# Tuning a minibinder against an excisionase family protein

The starting design is an 80-residue minibinder that rests its three-stranded sheet against an excisionase family DNA binding protein from Pseudoteredinibacter.

Target sequence: MDNNFRTPVQLSVLPPVMGQEQFATYCGTTKDTVRGWVQTGTLPSVKIGRQRLVNLSLLQDELKAGKEFFESGHYTDS

Starting design: MSRINRAIARRFSKRELRALLRGNPLTVAQIGDQLYVFAAGHPFPVDSPRRKRRFRRMWRRVRERGEDPAEAILEFFARD

The predicted pose of the binder on its target:
């Protein structure tokens, strides 16, 4: 429960989904680049209402599973 | 030490970066043509072809020799 709460080295807790512009800021790249990754299926995304967000939960799962290359066509809208 | 990638330097002090890198699993992945180190889901870019080659060579050595990945990555980003 409370086994480690040293707050001076507080890392941002990432949400399960993130807007493309904010994700671009985290990645040190442009909004247009992230939009291209999402549109080409290079990154996992989810549509919520009229927005298509980066699916950080799935991205983290893929990284834990050892995925090393995120390339176009891998993620299709379903 | 001013060679930490500008985006990383704006988000984290060296001490904070060390703590993040030591406290979390580290993965390396390429999104499109951009290489990233991920720690706790936070991406840290390696942002040129020359730096990508140097990073991949260093990362191979770390994995082959069982070196401390966090220290190697910190040195890579903070090196000057």
């Amino acid at each position: 429960m409370d086994n480690n709460f040293r707050t001076p080295v507080q890392l941002s807790v990432l949400p399960p989904v993130m807007g493309q512009e904010q994700f671009a800021t985290y990645c040190g790249t442009t909004k247009d680049t992230v939009r291209g990754w999402v549109q080409t299926g290079t990154l996992p995304s989810v549509k919520i209402g009229r927005q298509r967000l980066v699916n950080l939960s799935l991205l983290q799962d893929e990284l834990k599973a050892g995925k090393e290359f995120f390339e176009s066509g891998h993620y299709t809208d379903s | 030490m001013s060679r930490i990638n500008r985006a990383i330097a704006r988000r984290f002090s060296k001490r904070e970066l060390r703590a993040l890198l030591r406290g979390n699993p580290l993965t390396v992945a390429q999104i499109g043509d951009q290489l990233y180190v991920f720690a706790a889901g936070h991406p840290f870019p390696v942002d040129s072809p020359r730096r990508k080659r140097r990073f991949r060579r260093m990362w191979r050595r770390v994995r082959e020799r069982g070196e401390d990945p966090a220290e190697a990555i910190l040195e890579f980003f903070a090196r000057d």

The binder's Gln30 and Gly32 pair with the target backbone in the Glu68 to Phe70 loop, while Ile31 between them lies against target Trp37, Leu43 and Phe70. The second and third strands reach target Leu14, Tyr26, Cys27 and Leu63. All structures and outcomes here are computed rather than measured, so real binding may differ.

Each step alters the current lead, meaning the best design so far.

## 1. What does F38Y do in the second strand?

Predicted binding is greatly reduced. The binder's Tyr38 meets target Leu63 just as Phe38 does, so the added hydroxyl may be unwelcome in this nonpolar spot. Nearby, binder Gly41 gains a hydrogen bond to target Tyr26, but binder His42 leaves target Leu14.

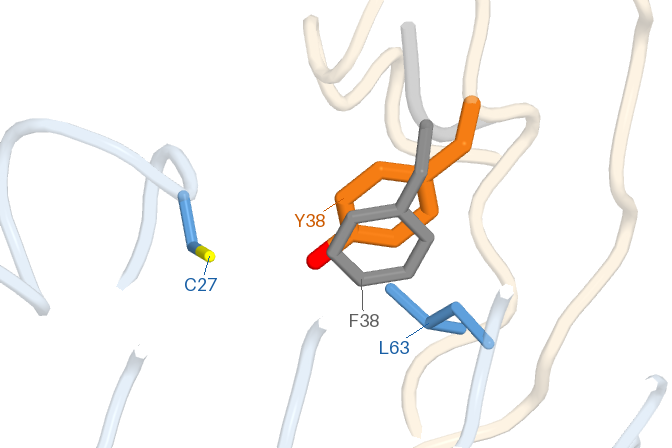
F38Y beside target Cys27 and Leu63, with the old side chain gray, the new one orange and target residues blue. Only one of the repeated predictions is pictured each time, with dashes for its possible hydrogen bonds; the text follows the consensus of the predictions, so the two can differ.

## 2. How do Y36D and A40L fare together?

The pair is predicted to be very damaging. In the current lead, second-strand Tyr36 lies against target Cys27 and Trp37, and the binder's loop residue Ala40 grazes target Leu14. The variant cannot be placed reliably. Trading an aromatic ring for a charge could be costly here, though the bulkier leucine may contribute.

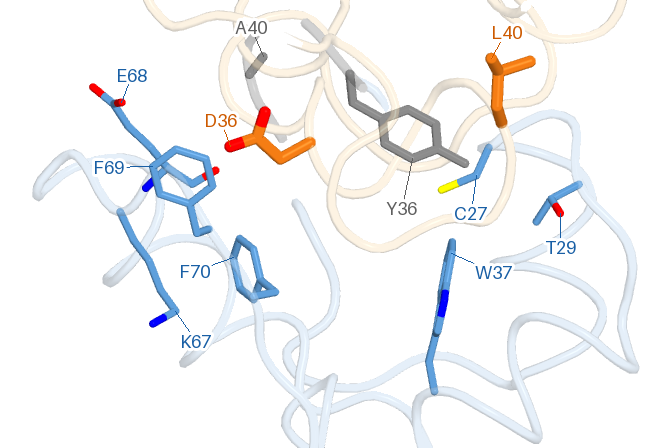
Y36D and A40L, with target residues including Cys27, Trp37 and Phe70.

## 3. What follows from L20F and R56I in the helices?

This variant is predicted to bind more weakly. In the binder's second helix, Leu20 contacts target Leu11, whereas Phe20 meets target Val9. In the third, Ile56 gives up the faint contact of Arg56 with target Phe69. Either substitution could be responsible.

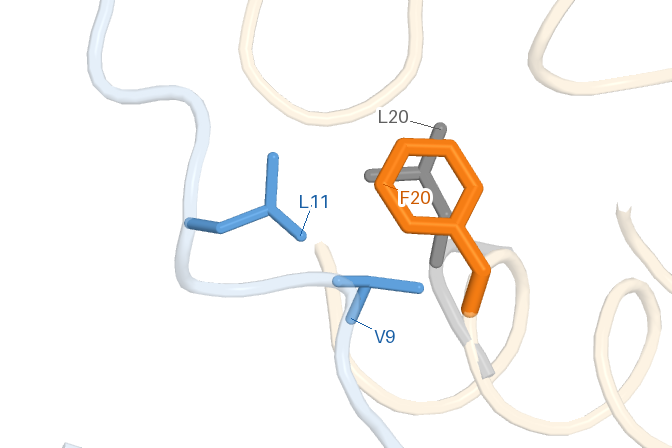
L20F near target Val9 and Leu11.

## 4. What happens with F38M?

The substitution is predicted to be very harmful. Binder Met38 still reaches target Leu63, but binder Ala29 loses contact with target Glu68. Since tyrosine also fares badly, the site seems to prefer a ring that is both rigid and wholly nonpolar.

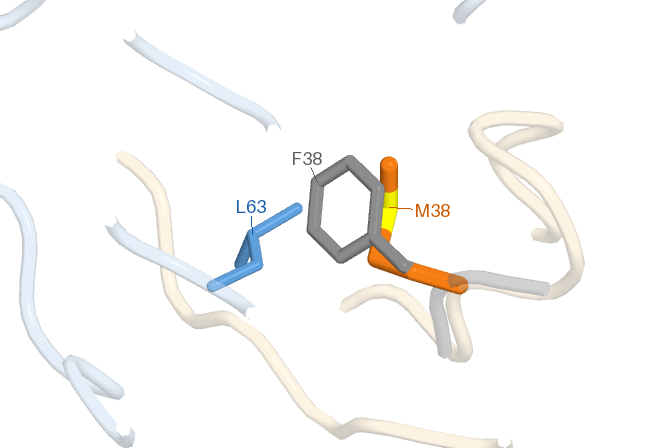
F38M next to target Leu63.

## 5. What comes of pairing Y36F with H42W?

Predicted binding is improved, and both substitutions are carried forward. Binder Phe36 stays against target Cys27 and Trp37, despite losing the hydroxyl that bonds to the Cys27 backbone. In the third strand, Trp42 keeps the histidine's hydrogen bond to the target's Ser12 backbone and its contact with Leu14, and also reaches target Tyr26.

Ala7 and Ile8 of the binder's first helix now settle on that same tyrosine, with Ala7 also meeting target Thr25. The larger ring may help organize this cluster, but the step cannot divide the credit between the substitutions.

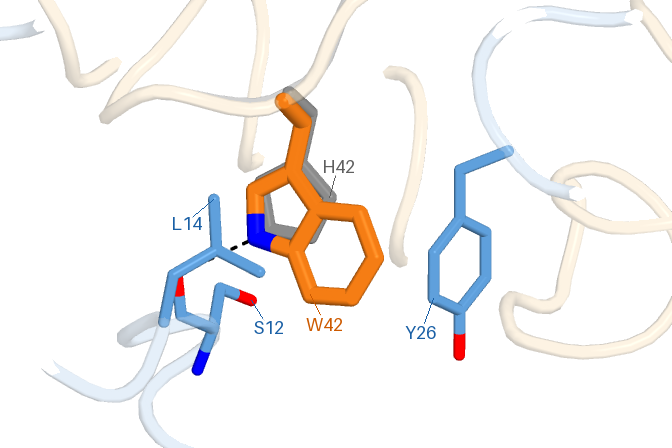
H42W among target Ser12, Leu14 and Tyr26.

## 6. How does the third strand respond to P43G?

The change is predicted to be harmful. Binder Pro43 sits against target Tyr26 and Cys27, while glycine offers a backbone hydrogen bond to Tyr26 instead. The binder shifts, making new contacts elsewhere but losing its Ala7 contacts and the Trp42 hydrogen bond. Proline's stiffness may help hold the arrangement.

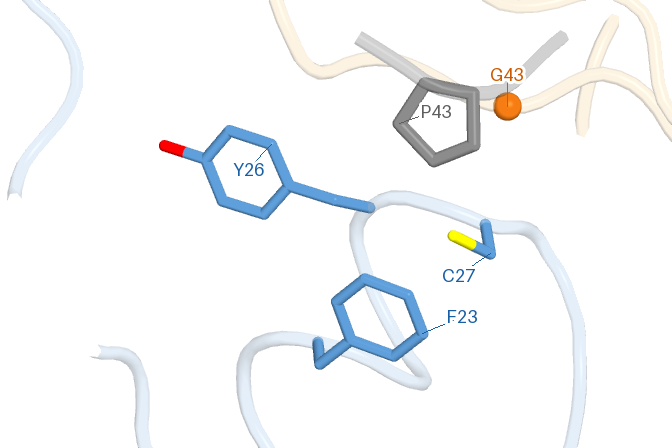
P43G with target Phe23, Tyr26 and Cys27.

## 7. What do G32L and G41N do in the loops?

Predicted binding is sharply reduced. In the current lead, Gly32 bonds to the backbone of target Phe70, and Gly41 brushes target Leu14 and Gln60. No dependable bound arrangement emerges for the variant. Glycine permits tight turns and close approaches, which either replacement might obstruct.

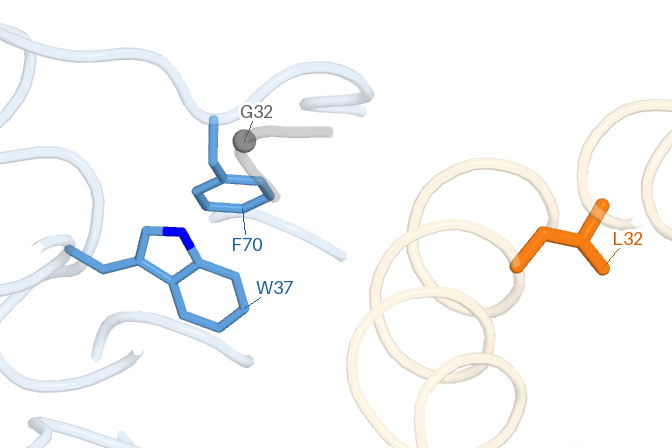
G32L overlaid on the earlier design's pose, near target Trp37 and Phe70.

## 8. What is the effect of L20V?

The design is predicted to bind more weakly. Binder Leu20 only skims target Ser12 in the current lead, and Val20 makes contact with target Leu11. However, binder Ala7 comes away from target Thr25 and Tyr26. Valine is less suited to helices than leucine, which might unsettle this region.

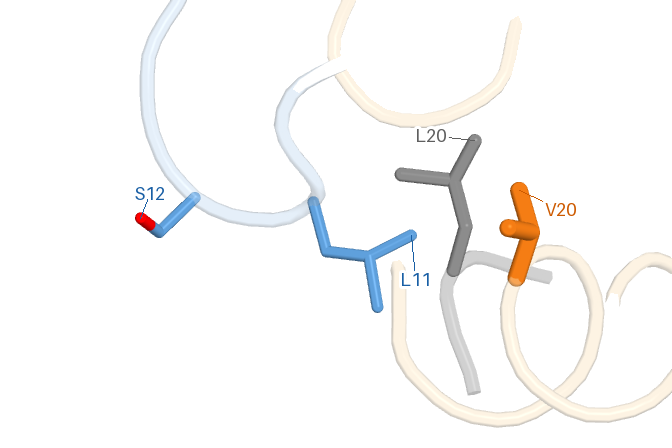
L20V beside target Leu11 and Ser12.

## 9. How does the design take R11I with A29F?

Together they are predicted to be highly damaging. Beforehand, Arg11 in the binder's first helix lightly touches target Tyr26, and Ala29 in its first strand nestles against target Glu68 and Phe70. Afterward, the binder's placement is uncertain. A large ring could crowd the neighboring backbone pairing, though R11I may also matter.

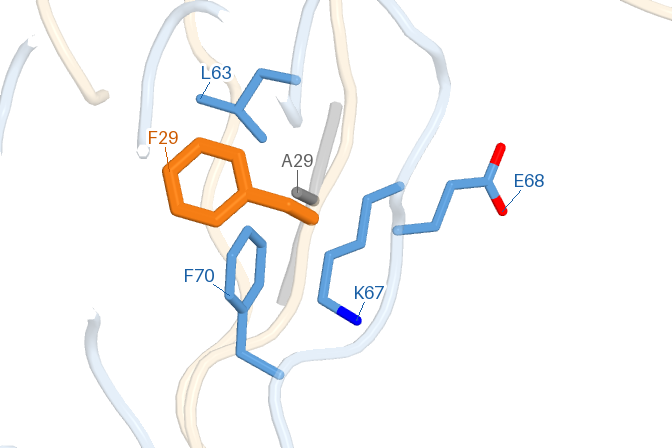
A29F with target Leu63, Lys67, Glu68 and Phe70.

## 10. What does the added methyl of G41A do?

Predicted binding is reduced. Where the binder's Gly41 makes only glancing contact, Ala41 presses against target Leu14, Leu56, Leu59 and Gln60. Yet binder Ala7 and Ile8 lose their hold around target Tyr26. Filling space at this loop may come at the expense of the first helix.

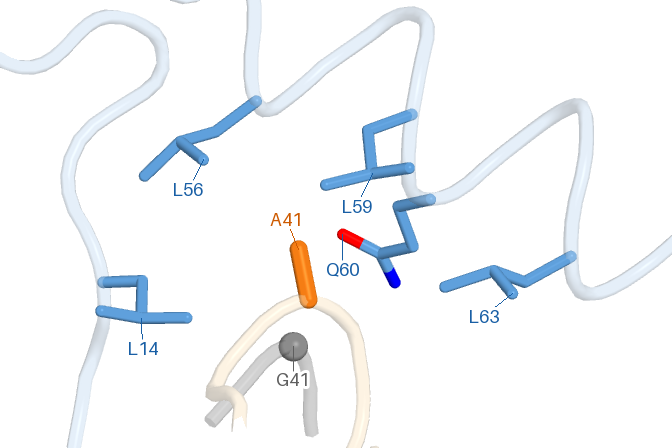
G41A among target Leu14, Leu56, Leu59, Gln60 and Leu63.

## 11. How does G32Q fare on its own?

It is predicted to be very harmful. Binder Gly32 pairs with the backbone of target Phe70, but with glutamine there the complex has no trustworthy pose. Together with step 7, this suggests that the position needs glycine's small size or backbone freedom.

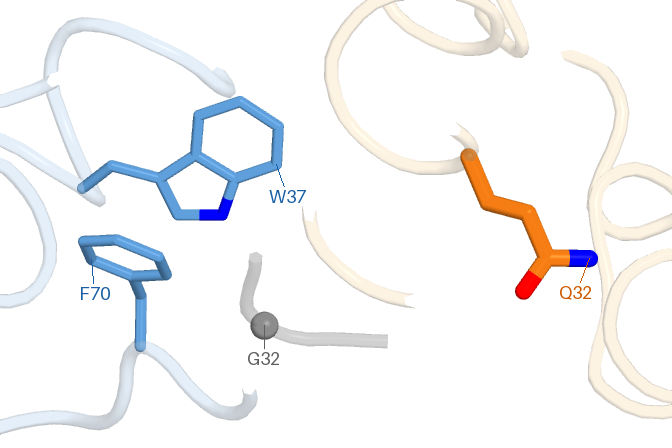
G32Q superimposed on the earlier design's pose, with target Trp37 and Phe70.

## 12. What happens when I8L accompanies A29I?

The variant is predicted to bind far more weakly. Binder Ile8 rests on target Tyr26 and binder Ala29 on target Glu68 and Phe70, but the new structure is too uncertain for contacts to be read. Crowding at binder position 29 is again plausible, although neither substitution is tested alone.

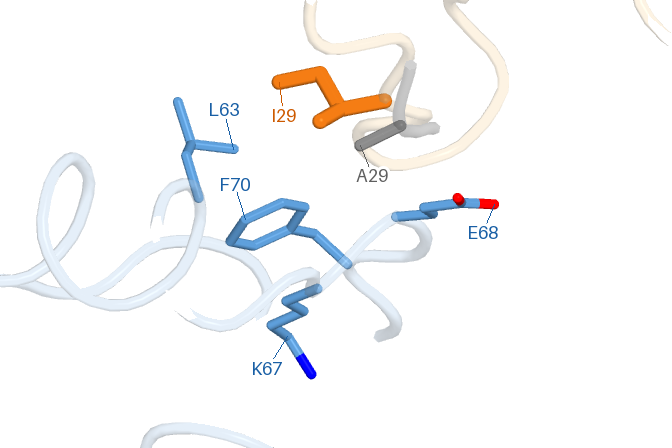
A29I near target Leu63, Lys67, Glu68 and Phe70.

## 13. What do Q34N and F38M do to the second strand?

Predicted binding is much reduced. The binder's Asn34 and Met38 retain contact with target Trp37 and Leu63, respectively, while its Ala7 and Ile8 part from target Tyr26. F38M alone is very costly in step 4, so the part played by the shorter amide is unclear.

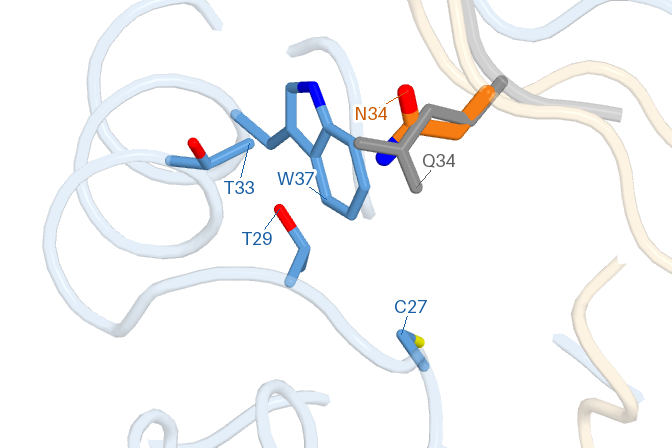
Q34N with target Cys27, Thr29, Thr33 and Trp37.

## 14. What about Q34V?

This substitution is predicted to be harmful. Binder Val34 lies on target Trp37 as glutamine does, and binder Glu16 gains contact with target Val9, so the contacts do not explain the result. A longer, polar side chain may better suit the target threonines nearby.

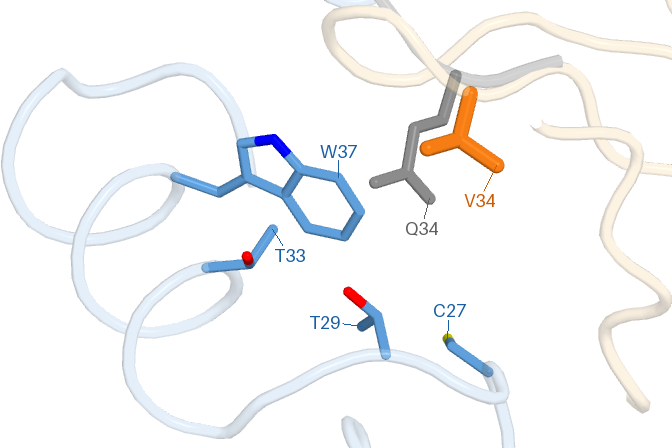
Q34V with target Cys27, Thr29, Thr33 and Trp37.

## 15. How does P43A play out?

The design is predicted to bind much more weakly. Binder Ala43 keeps proline's contacts with target Tyr26 and Cys27, but the pose moves. Binder Ala7 and Ile8 disengage, even as binder Arg63 forms a salt bridge with target Glu68. As with glycine, the likely loss is proline's control of backbone shape.

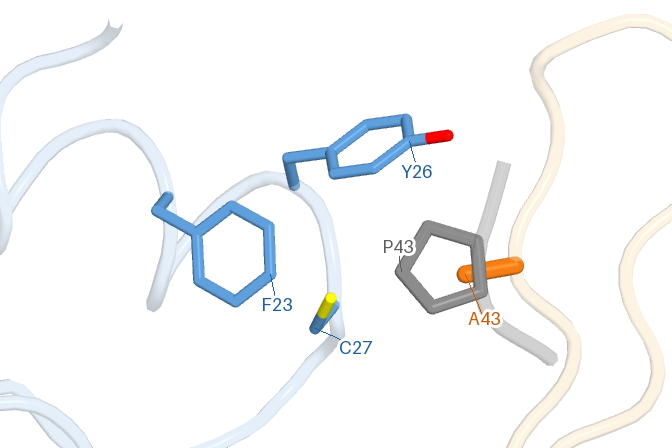
P43A beside target Phe23, Tyr26 and Cys27.

## 16. What does the charge reversal R11E bring?

It is predicted to be advantageous, and the variant becomes the current lead. Binder Arg11 only grazes target Tyr26, whereas Glu11 lies against it, hydrogen bonds to it, and bonds through its own backbone to target Ser12. Binder Asn5 also gains hydrogen bonds to the target backbone at Thr25 and Tyr26, and binder Arg63 pairs with target Glu68. A carboxylate is a good acceptor for a tyrosine hydroxyl, which may help seat the first helix.

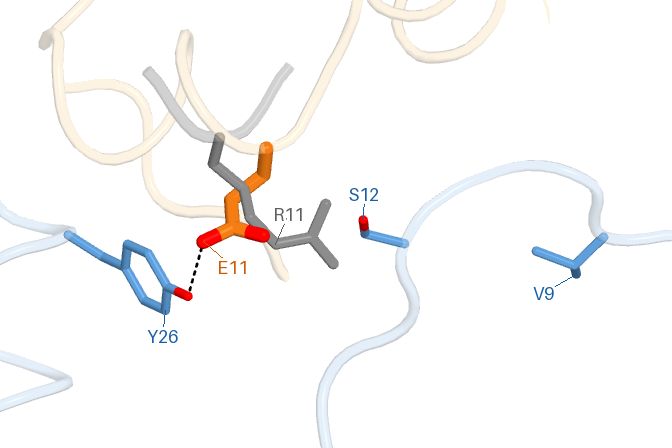
R11E with target Val9, Ser12 and Tyr26.

## 17. How do A29V and P45F affect the sheet?

Predicted binding is greatly reduced. Binder Val29 keeps alanine's contacts and adds target Leu63. In the third strand, Pro45 rests on target Cys27, but Phe45 merely brushes it and target Gly28. Binder Asn5 and Glu11 also lose interactions with target Tyr26. Extra bulk at either site, or the missing proline, could disturb the fit.

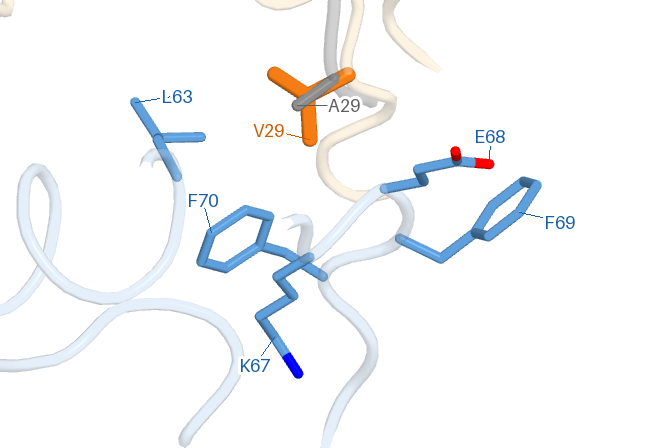
A29V near target Leu63 and Lys67 through Phe70.

## 18. What does I8W do in the first helix?

The substitution is predicted to be very damaging. Binder Ile8 sits against target Tyr26, but Trp8 scarcely meets it, and binder Asn5 loses its hydrogen bonds to the target backbone. The broad ring probably cannot fit where isoleucine does.

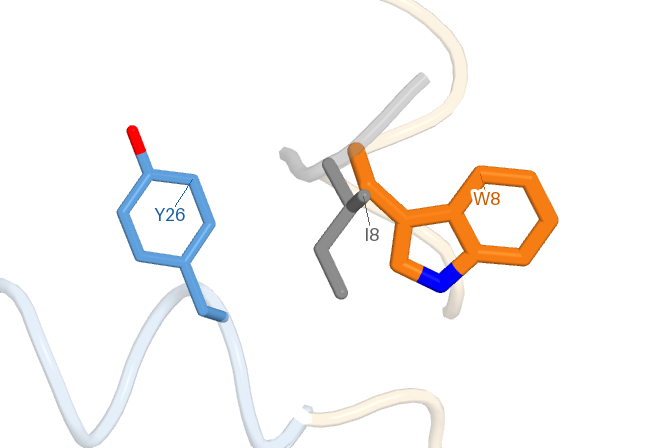
I8W next to target Tyr26.

## 19. What is the result of W42V?

This variant is predicted to bind far more weakly. Binder Val42 keeps contact with target Leu14 but lacks tryptophan's hydrogen bond to target Ser12 and its reach to target Tyr26. Binder Asn5 and Ile8 lose their contacts too, suggesting that the large ring supports the surrounding cluster.

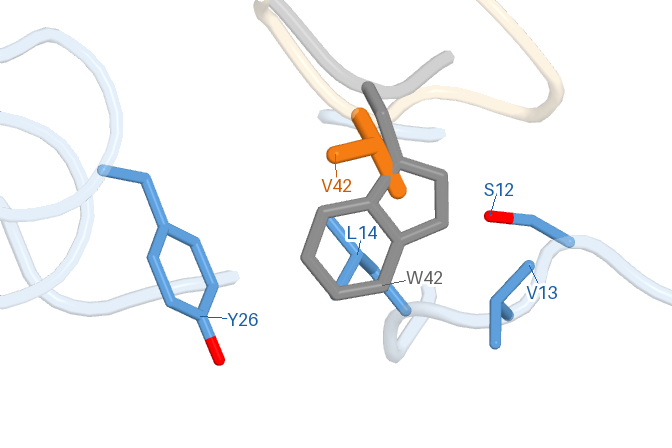
W42V with target Ser12, Val13, Leu14 and Tyr26.

## Which design comes out best?

The design from step 16, carrying R11E, Y36F and H42W, is the best overall. Its interface is modelled with confidence, and it is predicted to bind much more tightly than the start.

Final design: MSRINRAIAREFSKRELRALLRGNPLTVAQIGDQLFVFAAGWPFPVDSPRRKRRFRRMWRRVRERGEDPAEAILEFFARD

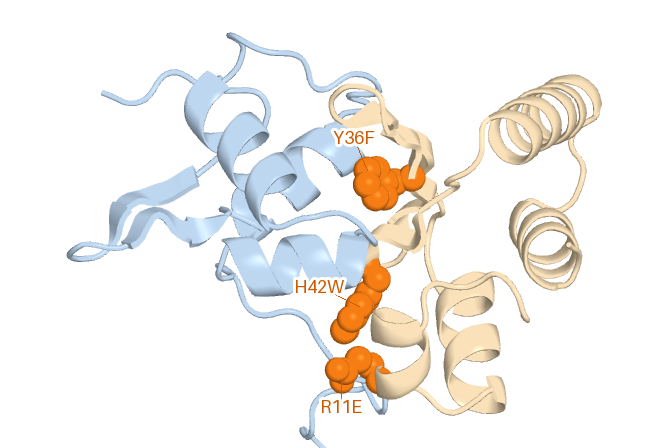
The final complex, with the target pale blue, the binder pale orange and side chains that differ from the start as orange spheres.

## What does this target want from a binder?

The predictions favor a binder that surrounds target Tyr26. On the binder, that means a hydrogen bond acceptor at Glu11, a compact hydrophobic side chain at Ile8, a large aromatic hydrogen bond donor at Trp42 and a rigid Pro43. Many poorer variants loosen the first helix from this tyrosine, some while gaining contacts elsewhere.

They also favor close backbone pairing with the target's Glu68 to Phe70 loop, with glycine at binder position 32 and probably alanine at 29, although that position is never changed alone. Across the binder's sheet, nonpolar Ile31 and Phe36 join the long, polar Gln34 over target Trp37, while Phe38 offers a plain ring to target Leu63. Leucine is preferred at binder position 20.

The predictions argue against adding side chains at binder Gly32 or Gly41, replacing Pro43, shrinking Trp42, putting a large ring at position 8, or making position 38 more polar or more flexible.